Mutations in an antibody Fv directed at a nucleotidyltransferase domain-containing protein

The target is a nucleotidyltransferase domain-containing protein from unclassified Elusimicrobiota: MNDSEKLKEQTGIIIKTVLKYYPDVQAVYLFGSHGSADERPDSDIDIAVLFSPPSAGRIGALSMSDLKFELEEALGRKADVVNLRLMNTIFQKEIIEADERIYCADEYRADEFEMLTISKYQRLNEERRGIIDSVLAGGNFYNL

The starting Fv has a heavy chain (HC) and a light chain (LC), each numbered sequentially: VH: EVQLVESGGGLVQPGGSLRLSCAASGYIKGKFEIHWVRQAPGKGLEWVGYNEFSSGSTNYNEKFKGRFTISSDKSKNTAYLQMNSLRAEDTAVYYCSRSRNNQPPYYWGQGTLVTVSS VL: DIQMTQSPSSLSASVGDRVTITCRASQAIDFFLAWYQQKPGKAPKLLIYSSSQLKTGVPSRFSGSGSGTDFTLTISSLQPEDFATYYCQEVYSSPYTFGQGTKVEIK

Predicted structure:
């Protein structure tokens, strides 16, 4: 079994297990060094699960979930499982940029989530840039 | 939404060459693969290969490797299928389609007809 | 290379019939299988991915099942718009092979 087929087998286990616990999941992402040239066989697997907004609130944190523990048992590796909608915009944007969406229920809706996250991140950056520019401009004037 | 439009099909003589284009528009974020799939008249679908758009990495059905070359131009959001040494059995509608991150092709173009005939 | 064998190659059915199409992989592909519908002169349309997951907007009369090597597409009550050719595709390993297709015709 080559590395590509082994990755497919691992993602298959992840997707089946997520769907077992959360059949209404909107998308599943991998993040961190998974699937990269830097990945080692003993590396943790970082998994982000996207639910609808109401479901995300009801479900809450996944760090001590039956999902996390079954994934660790099935994969033989430590797993970090996060509820993506409950994470901050910067974290969400980083997961989207890693671009390891291994499952989605509807590509259009999953793409919509990603576009909205990018838009929120751009707005956040513009607000921070305004503050940073004000500090830089004010620092120049303050030094005068 | 993603839209895919193929172009460059037409009539070509055996032994000739043709380059097909697949122009992508809409949400084109991240790593995605543009696949080429062909369908001879009255026949089934046949996977030709793909390229991963951001890296340029390619993957081919071995049947076509050497005669067909897949490439992309990120500045134009366009994938290409260069077909050389064409034969009558290469007559088909050629589709491009997009998959993302090990998902099956979700978005498809309309197809472009290639006819190889004397 | 993984070979995908569909059965039957064609079938005739009436509106309201239950239709079952099978697809067999030459080696285990877990659930990495997609089903497509294609009408004459049109591009294929994804119906089912991951063996059993219905693409949003596809009518619930379509369902998929199976894992490993044996897969099934079922149409529970055939409608006039369902007369088409259906293809399975493995998306487990390159080359991503299609089945030869199953044509569903009106009886």
């Amino acid at each position: 079994m080559n590395d590509s087929e082994k990755l497919k087998e691992q993602t298959g286990i992840i997707i089946k297990t997520v769907l077992k616990y959360y059949p209404d999941v909107q998308a599943v992402y991998l993040f961190g060094s998974h699937g990269s040239a830097d990945e080692r066989p003993d590396s943790d697997i970082d998994i982000a699960v996207l639910f609808s907004p109401p479901s995300a609130g009801r479900i809450g944190a996944l760090s001590m979930s039956d999902l996390k523990f079954e994934l660790e048992e099935a994969l033989g590796r430590k797993a970090d499982v996060v509820n993506l909608r409950l994470m901050n915009t910067i974290f969400q944007k980083e997961i989207i940029e890693a671009d390891e969406r291994i499952y989605c229920a509807d590509e259009y809706r999953a793409d919509e989530f990603e576009m909205l996250t990018i838009s929120k991140y751009q707005r956040l950056n513009e607000e921070r840039r305004g503050i940073i520019d004000s500090v830089l401009a004010g620092g120049n004037f303050y030094n005068l | 939404e993603v839209q895919l439009v193929e172009s460059g099909g037409g009539l070509v003589q055996p032994g000739g060459s043709l380059r097909l284009s697949c122009a992508a528009s809409g949400y084109i974020k991240g790593k995605f693969e543009i696949h080429w799939v062909r369908q001879a008249p009255g026949k089934g679908l046949e996977w030709v290969g793909y390229n991963e758009f951001s890296s340029g990495s390619t993957n081919y059905n071995e049947k076509f490797k050497g005669r067909f070359t897949i490439s992309s131009d990120k500045s134009k959001n366009t994938a290409y299928l260069q077909m050389n040494s064409l034969r009558a059995e290469d007559t088909a509608v050629y589709y491009c389609s997009r998959s993302r991150n090990n998902q099956p092709p979700y978005y498809w173009g309309q197809g472009t007809l290639v006819t190889v005939s004397s | 290379d993984i070979q995908m064998t569909q059965s039957p190659s064609s079938l005739s059915a009436s509106v309201g019939d239950r239709v079952t199409i099978t697809c067999r992989a030459s080696q285990a592909i877990d659930f990495f299988l997609a089903w497509y519908q294609q009408k004459p002169g049109k591009a294929p349309k994804l119906l089912i991915y991951s063996s059993s997951q219905l693409k949003t907007g596809v009518p619930s009369r379509f369902s998929g099942s199976g894992s490993g090597t044996d897969f099934t597409l079922t149409i529970s009550s055939l409608q006039p718009e369902d007369f088409a050719t259906y293809y399975c595709q493995e998306v487990y390993s390159s080359p991503y092979t299609f089945g030869q297709g199953t044509k569903v015709e009106i009886k």

All structures and binding effects are computed, not measured.

The first mutant is HC K31→E + HC R100→E + LC Y49→K + LC Q53→W. HC K31 forms a salt bridge with target E100, and HC R100 with target D99, D111 and E114. LC Y49 lies against target Y103 to A105, and LC Q53 against target L19. The predicted effect on binding is unfavorable, and the starting design remains the incumbent. No reliable pose emerges, but the new glutamates plausibly repel the acidic patch.

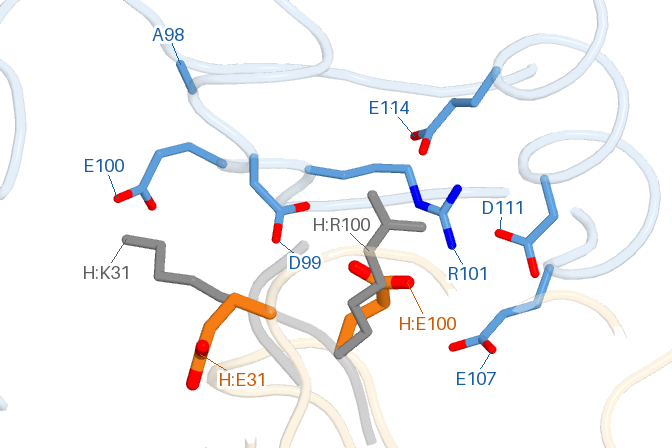
HC R100→E + HC K31→E, overlaid on the earlier pose near target D99, E100, D111 and E114, with old side chains gray, new ones orange and target residues blue. These views use one predicted model apiece and draw its polar contacts as dashes; the text goes by what most predictions agree on, which may be fewer bonds.

LC Y92→W replaces a CDR-L3 tyrosine that rests against target K8. Predicted binding improves, and this mutant becomes the incumbent. The tryptophan spans target E5, K8 and E9 and adds a backbone hydrogen bond to K8, suggesting that the larger ring covers this helix better.

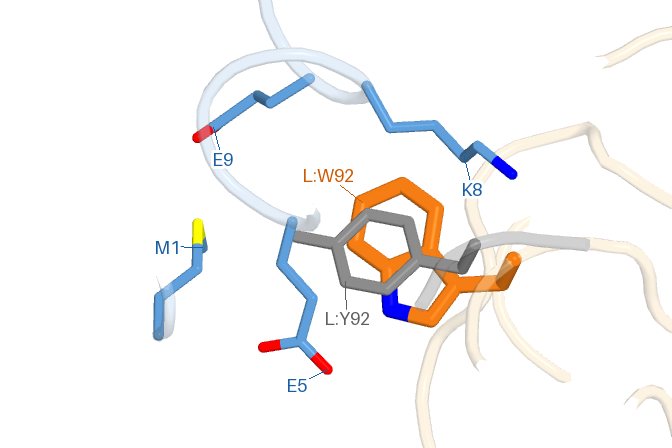
LC Y92→W with target E5, K8 and E9.

HC R100→N + LC T56→K alters the salt-bridging CDR-H3 arginine and a CDR-L2 threonine touching target D106. Predicted affinity is sharply reduced. The mutant cannot be placed reliably; losing three salt bridges is a likely cause, although neither mutation is tested alone.

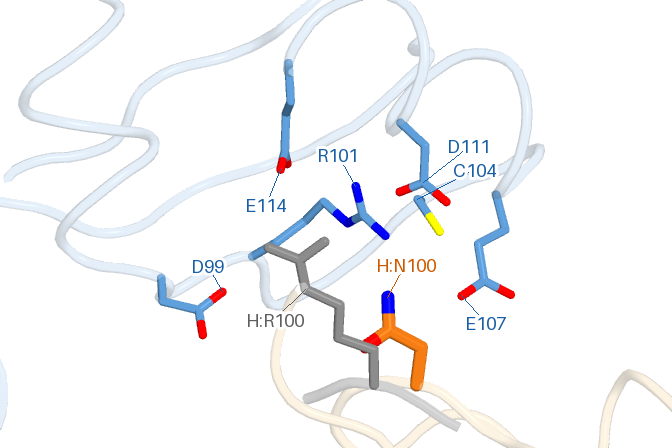
HC R100→N with target D99, D111 and E114.

In HC K31→Y + HC N101→I + HC Q103→L + LC Q53→W, four polar residues become more hydrophobic. HC N101 and Q103 hydrogen-bond to the target backbone at D99, R101 and I102, while HC K31 pairs with target E100 and LC Q53 meets target L19. Relative to the incumbent, the set makes the Fv a much poorer predicted binder. The pose is uncertain, but the new HC side chains cannot reproduce those polar contacts, which may explain the loss.

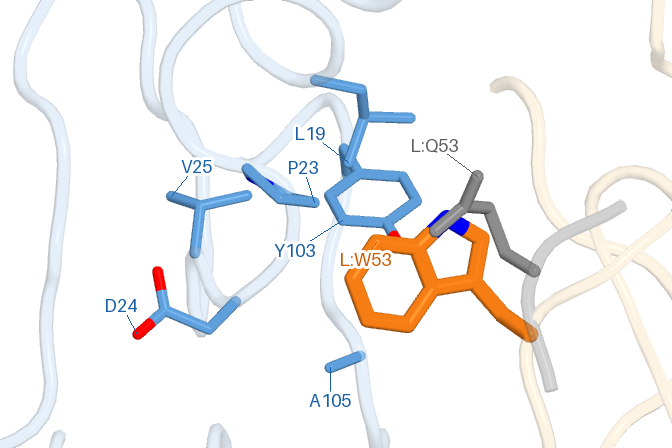
LC Q53→W with target L19 and Y103.

HC G30→L + HC N102→R enlarges two residues that only graze target D99 and K8, respectively. Were the Fv to take on both, the expected result would be a large loss of binding. With no dependable pose, crowding or repulsion between the arginine and target K8 remains conjecture.

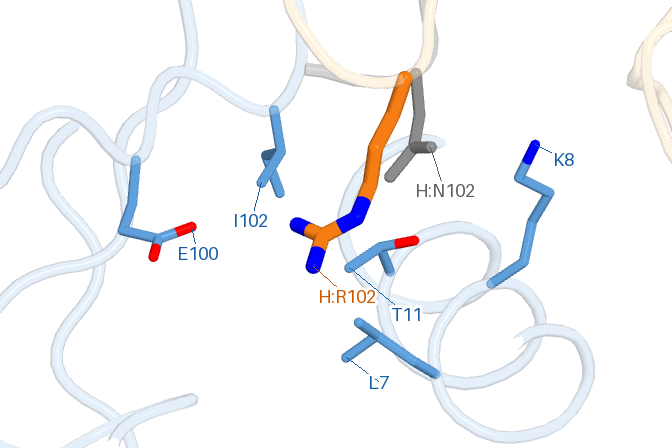
HC N102→R, overlaid on the earlier pose near target K8, T11 and E100.

HC Y107→R replaces a CDR-H3 tyrosine lying against target E107. The mutant is expected to bind far worse than the incumbent. Its placement is unresolved, but a complementary charge apparently does not substitute for the ring.

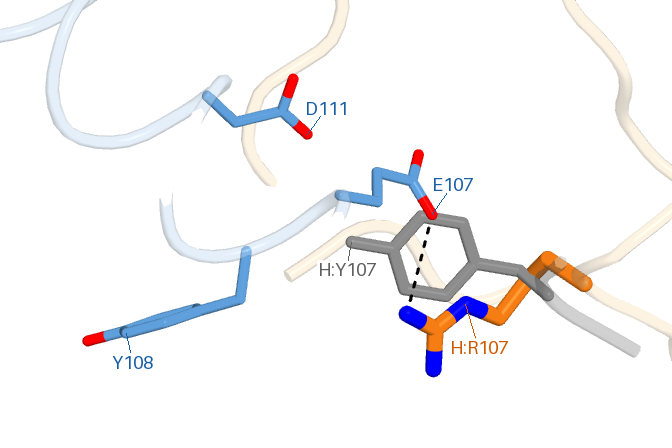
HC Y107→R with target E107, Y108 and D111.

HC Y27→N + LC Q53→W changes the glutamine beside target L19 and a CDR-H1 tyrosine that covers target D111, E114 and M115, hydrogen-bonding to E114. The computed effect is strongly unfavorable, with no trustworthy pose. Asparagine may be too small to cover that helix. However, LC Q53→W appears in three losing mutants, never alone, and could also contribute.

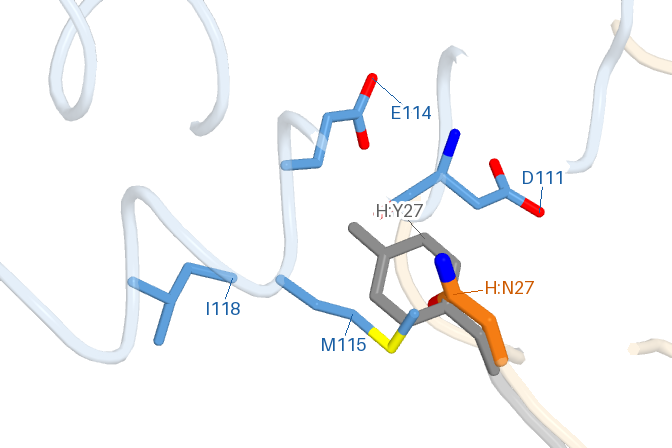
HC Y27→N, overlaid on the earlier pose near target D111, E114 and M115.

HC Y106→L replaces a CDR-H3 tyrosine that contacts target D106 and E107 and hydrogen-bonds to D106. Modelled binding deteriorates. The new contacts are undetermined, but a side chain unable to hydrogen-bond probably suits this polar site poorly.

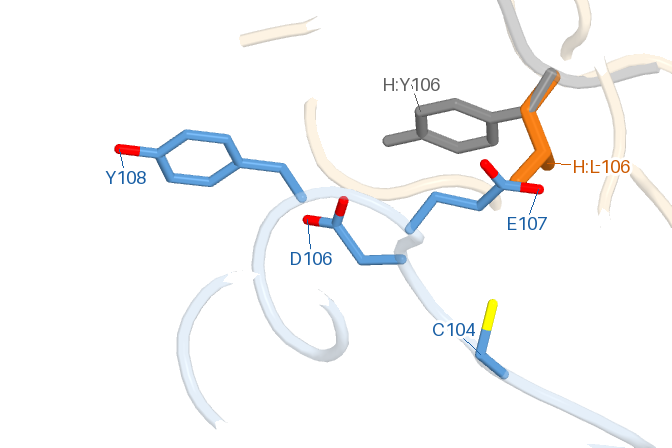
HC Y106→L, overlaid on the earlier pose near target D106 and E107.

HC Y106→H puts a smaller, polar ring at the same site beside target D106 and E107. Predicted affinity is reduced, again without a settled pose. Histidine can hydrogen-bond but may lack the necessary reach.

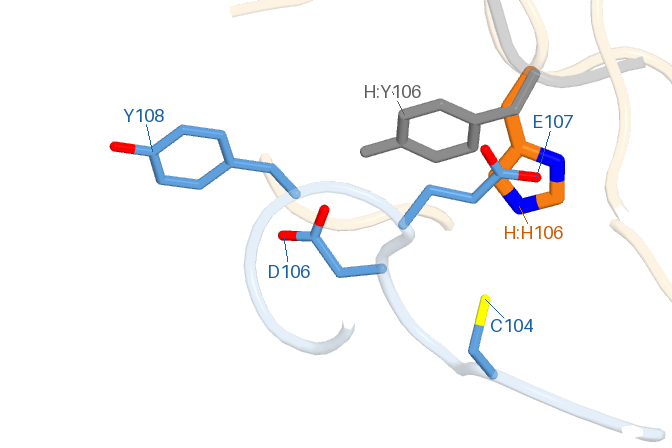
HC Y106→H, overlaid on the earlier pose near target D106 and E107.

HC Y107→G removes the side chain that meets target E107. It makes the Fv a far poorer predicted binder than the incumbent. No clear pose results; lost packing and a more flexible loop are both plausible causes.

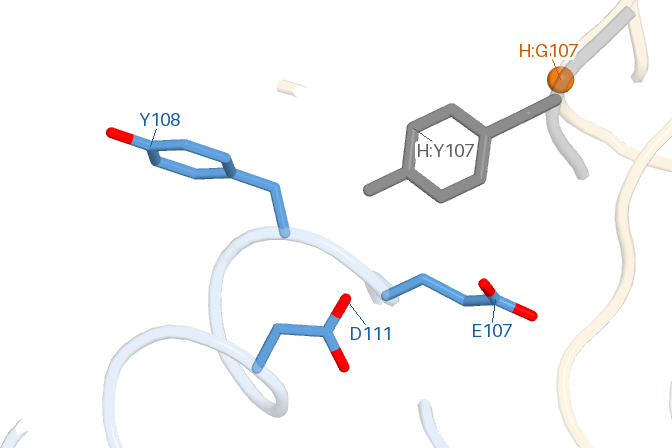
HC Y107→G, overlaid on the earlier pose near target E107 and Y108.

HC Y107→K + LC T56→R introduces positive charges at positions touching target E107 and D106, respectively. Adopting the pair is predicted to weaken binding. The geometry is uncertain, but all three replacements of HC Y107 accompany losses, consistent with a need for its ring.

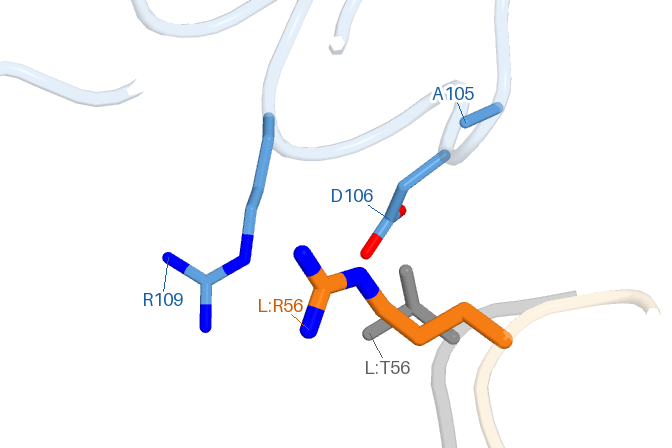
LC T56→R with target A105, D106 and R109.

HC R98→K + HC N101→L alters two CDR-H3 residues. The arginine pairs with target E107 while sitting near the like charge of target R101, and the asparagine bonds to the target backbone at D99 and R101. The mutant is expected to bind worse than the incumbent. The lysine holds no stable contact and the leucine only brushes target E100 to I102, so lost polar interactions probably outweigh any relief of repulsion.

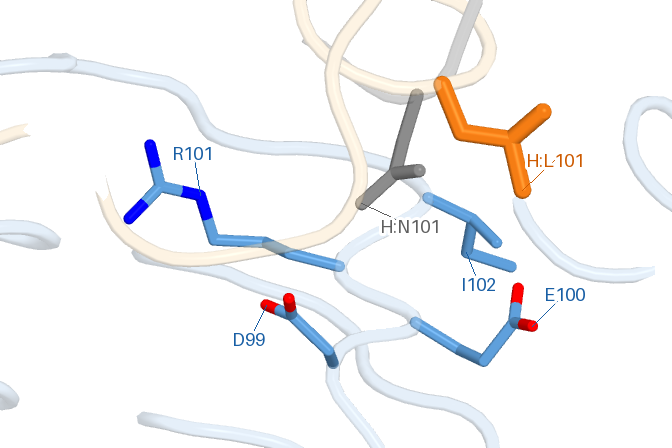
HC N101→L with target D99 to I102.

HC K29→A + LC F31→I changes a CDR-H1 lysine with no persistent contact in the incumbent and a CDR-L1 phenylalanine lying on target G12, I15 and K16. Predicted affinity is greatly improved, and both mutations carry forward. The alanine makes no steady contact, and the isoleucine retains target I15 and K16. LC F32 gains target T11, while LC W92 loses its backbone hydrogen bond. The LC may settle better against the helix, but these contacts do not fully explain so large a gain, and neither mutation is isolated.

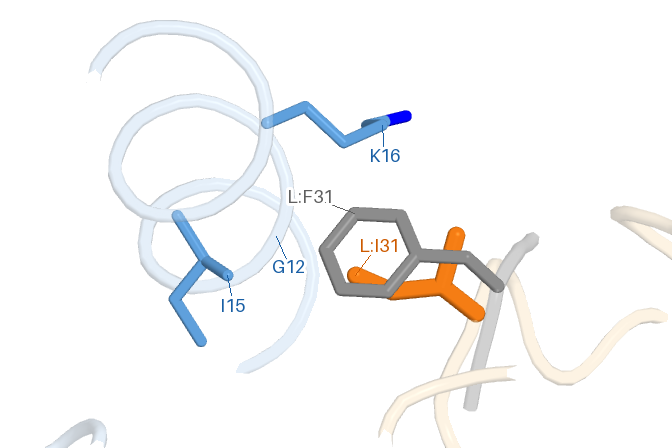
LC F31→I with target G12, I15 and K16.

LC Y49→F removes the hydroxyl from a framework tyrosine that touches and hydrogen-bonds to target Y103 and the A105 backbone. It makes the Fv a better predicted binder and is retained. The phenylalanine lies across target Y103, C104 and A105, suggesting that ring fit matters more here than those hydrogen bonds.

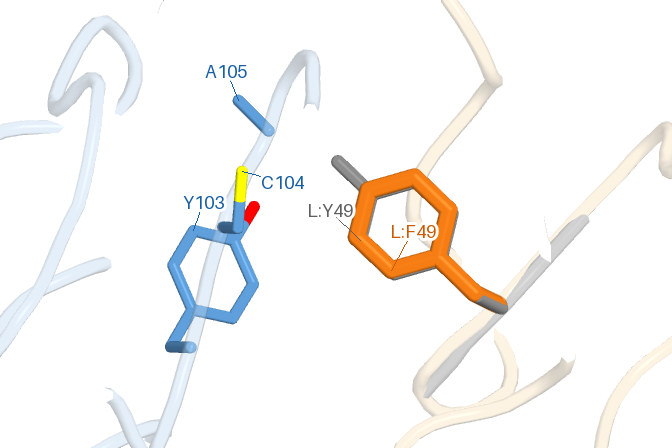
LC Y49→F with target Y103, C104 and A105.

HC G30→K + HC F32→V + HC N102→Q + HC Y106→R spans CDR-H1 and CDR-H3. The glycine and asparagine skim target D99 and K8, the phenylalanine has no stable contact, and the tyrosine bonds to target D106 and touches E107. Adopting all four is predicted to improve binding, and the mutant becomes the incumbent. HC K30 contacts target D99 with a backbone hydrogen bond, while HC V32 and Q102 make only marginal contact. HC R106 keeps target E107 and bonds to the target backbone at C104 and A105. HC Y107 gains a hydrogen bond to target E107, and HC R98 no longer sits close to target R101. The added hydrogen bonds probably help, though no single mutation can be credited.

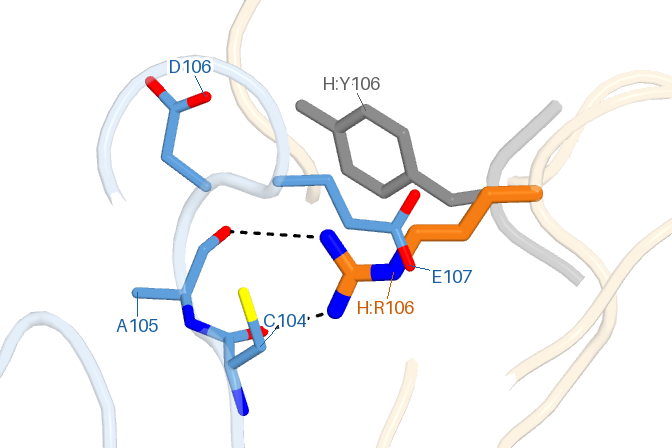
HC Y106→R with target C104 to E107.

The best design carries HC K29→A + G30→K + F32→V + N102→Q + Y106→R and LC F31→I + Y49→F + Y92→W. It has a confidently modelled interface and is predicted to bind far better than the start: VH: EVQLVESGGGLVQPGGSLRLSCAASGYIAKKVEIHWVRQAPGKGLEWVGYNEFSSGSTNYNEKFKGRFTISSDKSKNTAYLQMNSLRAEDTAVYYCSRSRNQQPPRYWGQGTLVTVSS VL: DIQMTQSPSSLSASVGDRVTITCRASQAIDIFLAWYQQKPGKAPKLLIFSSSQLKTGVPSRFSGSGSGTDFTLTISSLQPEDFATYYCQEVWSSPYTFGQGTKVEIK

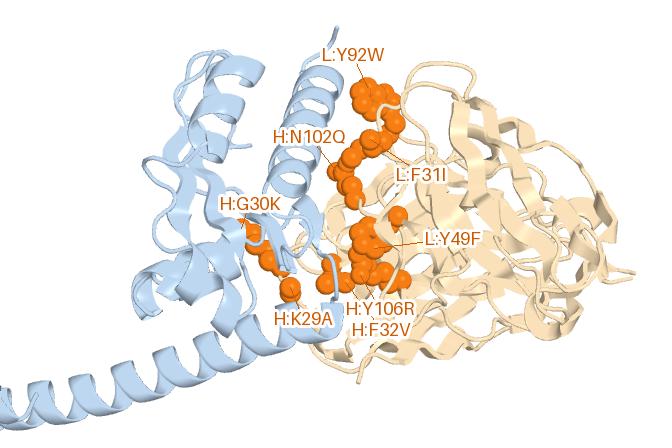
The final complex, with the target pale blue, the Fv pale orange and side chains that differ from the start as orange spheres.

The predictions favor positive side chains at HC 31 and 100, facing target D99, E100, D111 and E114, and polar residues at HC 101 and 103 that bond to the target backbone. They favor tyrosines at HC 27 and 107 and a long hydrogen-bond donor at HC 106. On the LC, they favor hydrophobic packing: I31, F32 and W92 along the target's N-terminal helix, and F49 on target Y103 to A105. They disfavor neutralizing or reversing the HC salt bridges, making the backbone-binding residues hydrophobic, shortening HC 106, and trading the HC Y107 ring for a charge or glycine. Only the preferences at HC 106 and 107 and LC 49 and 92 draw on single mutations; the rest are inferred from combinations and modelled contacts.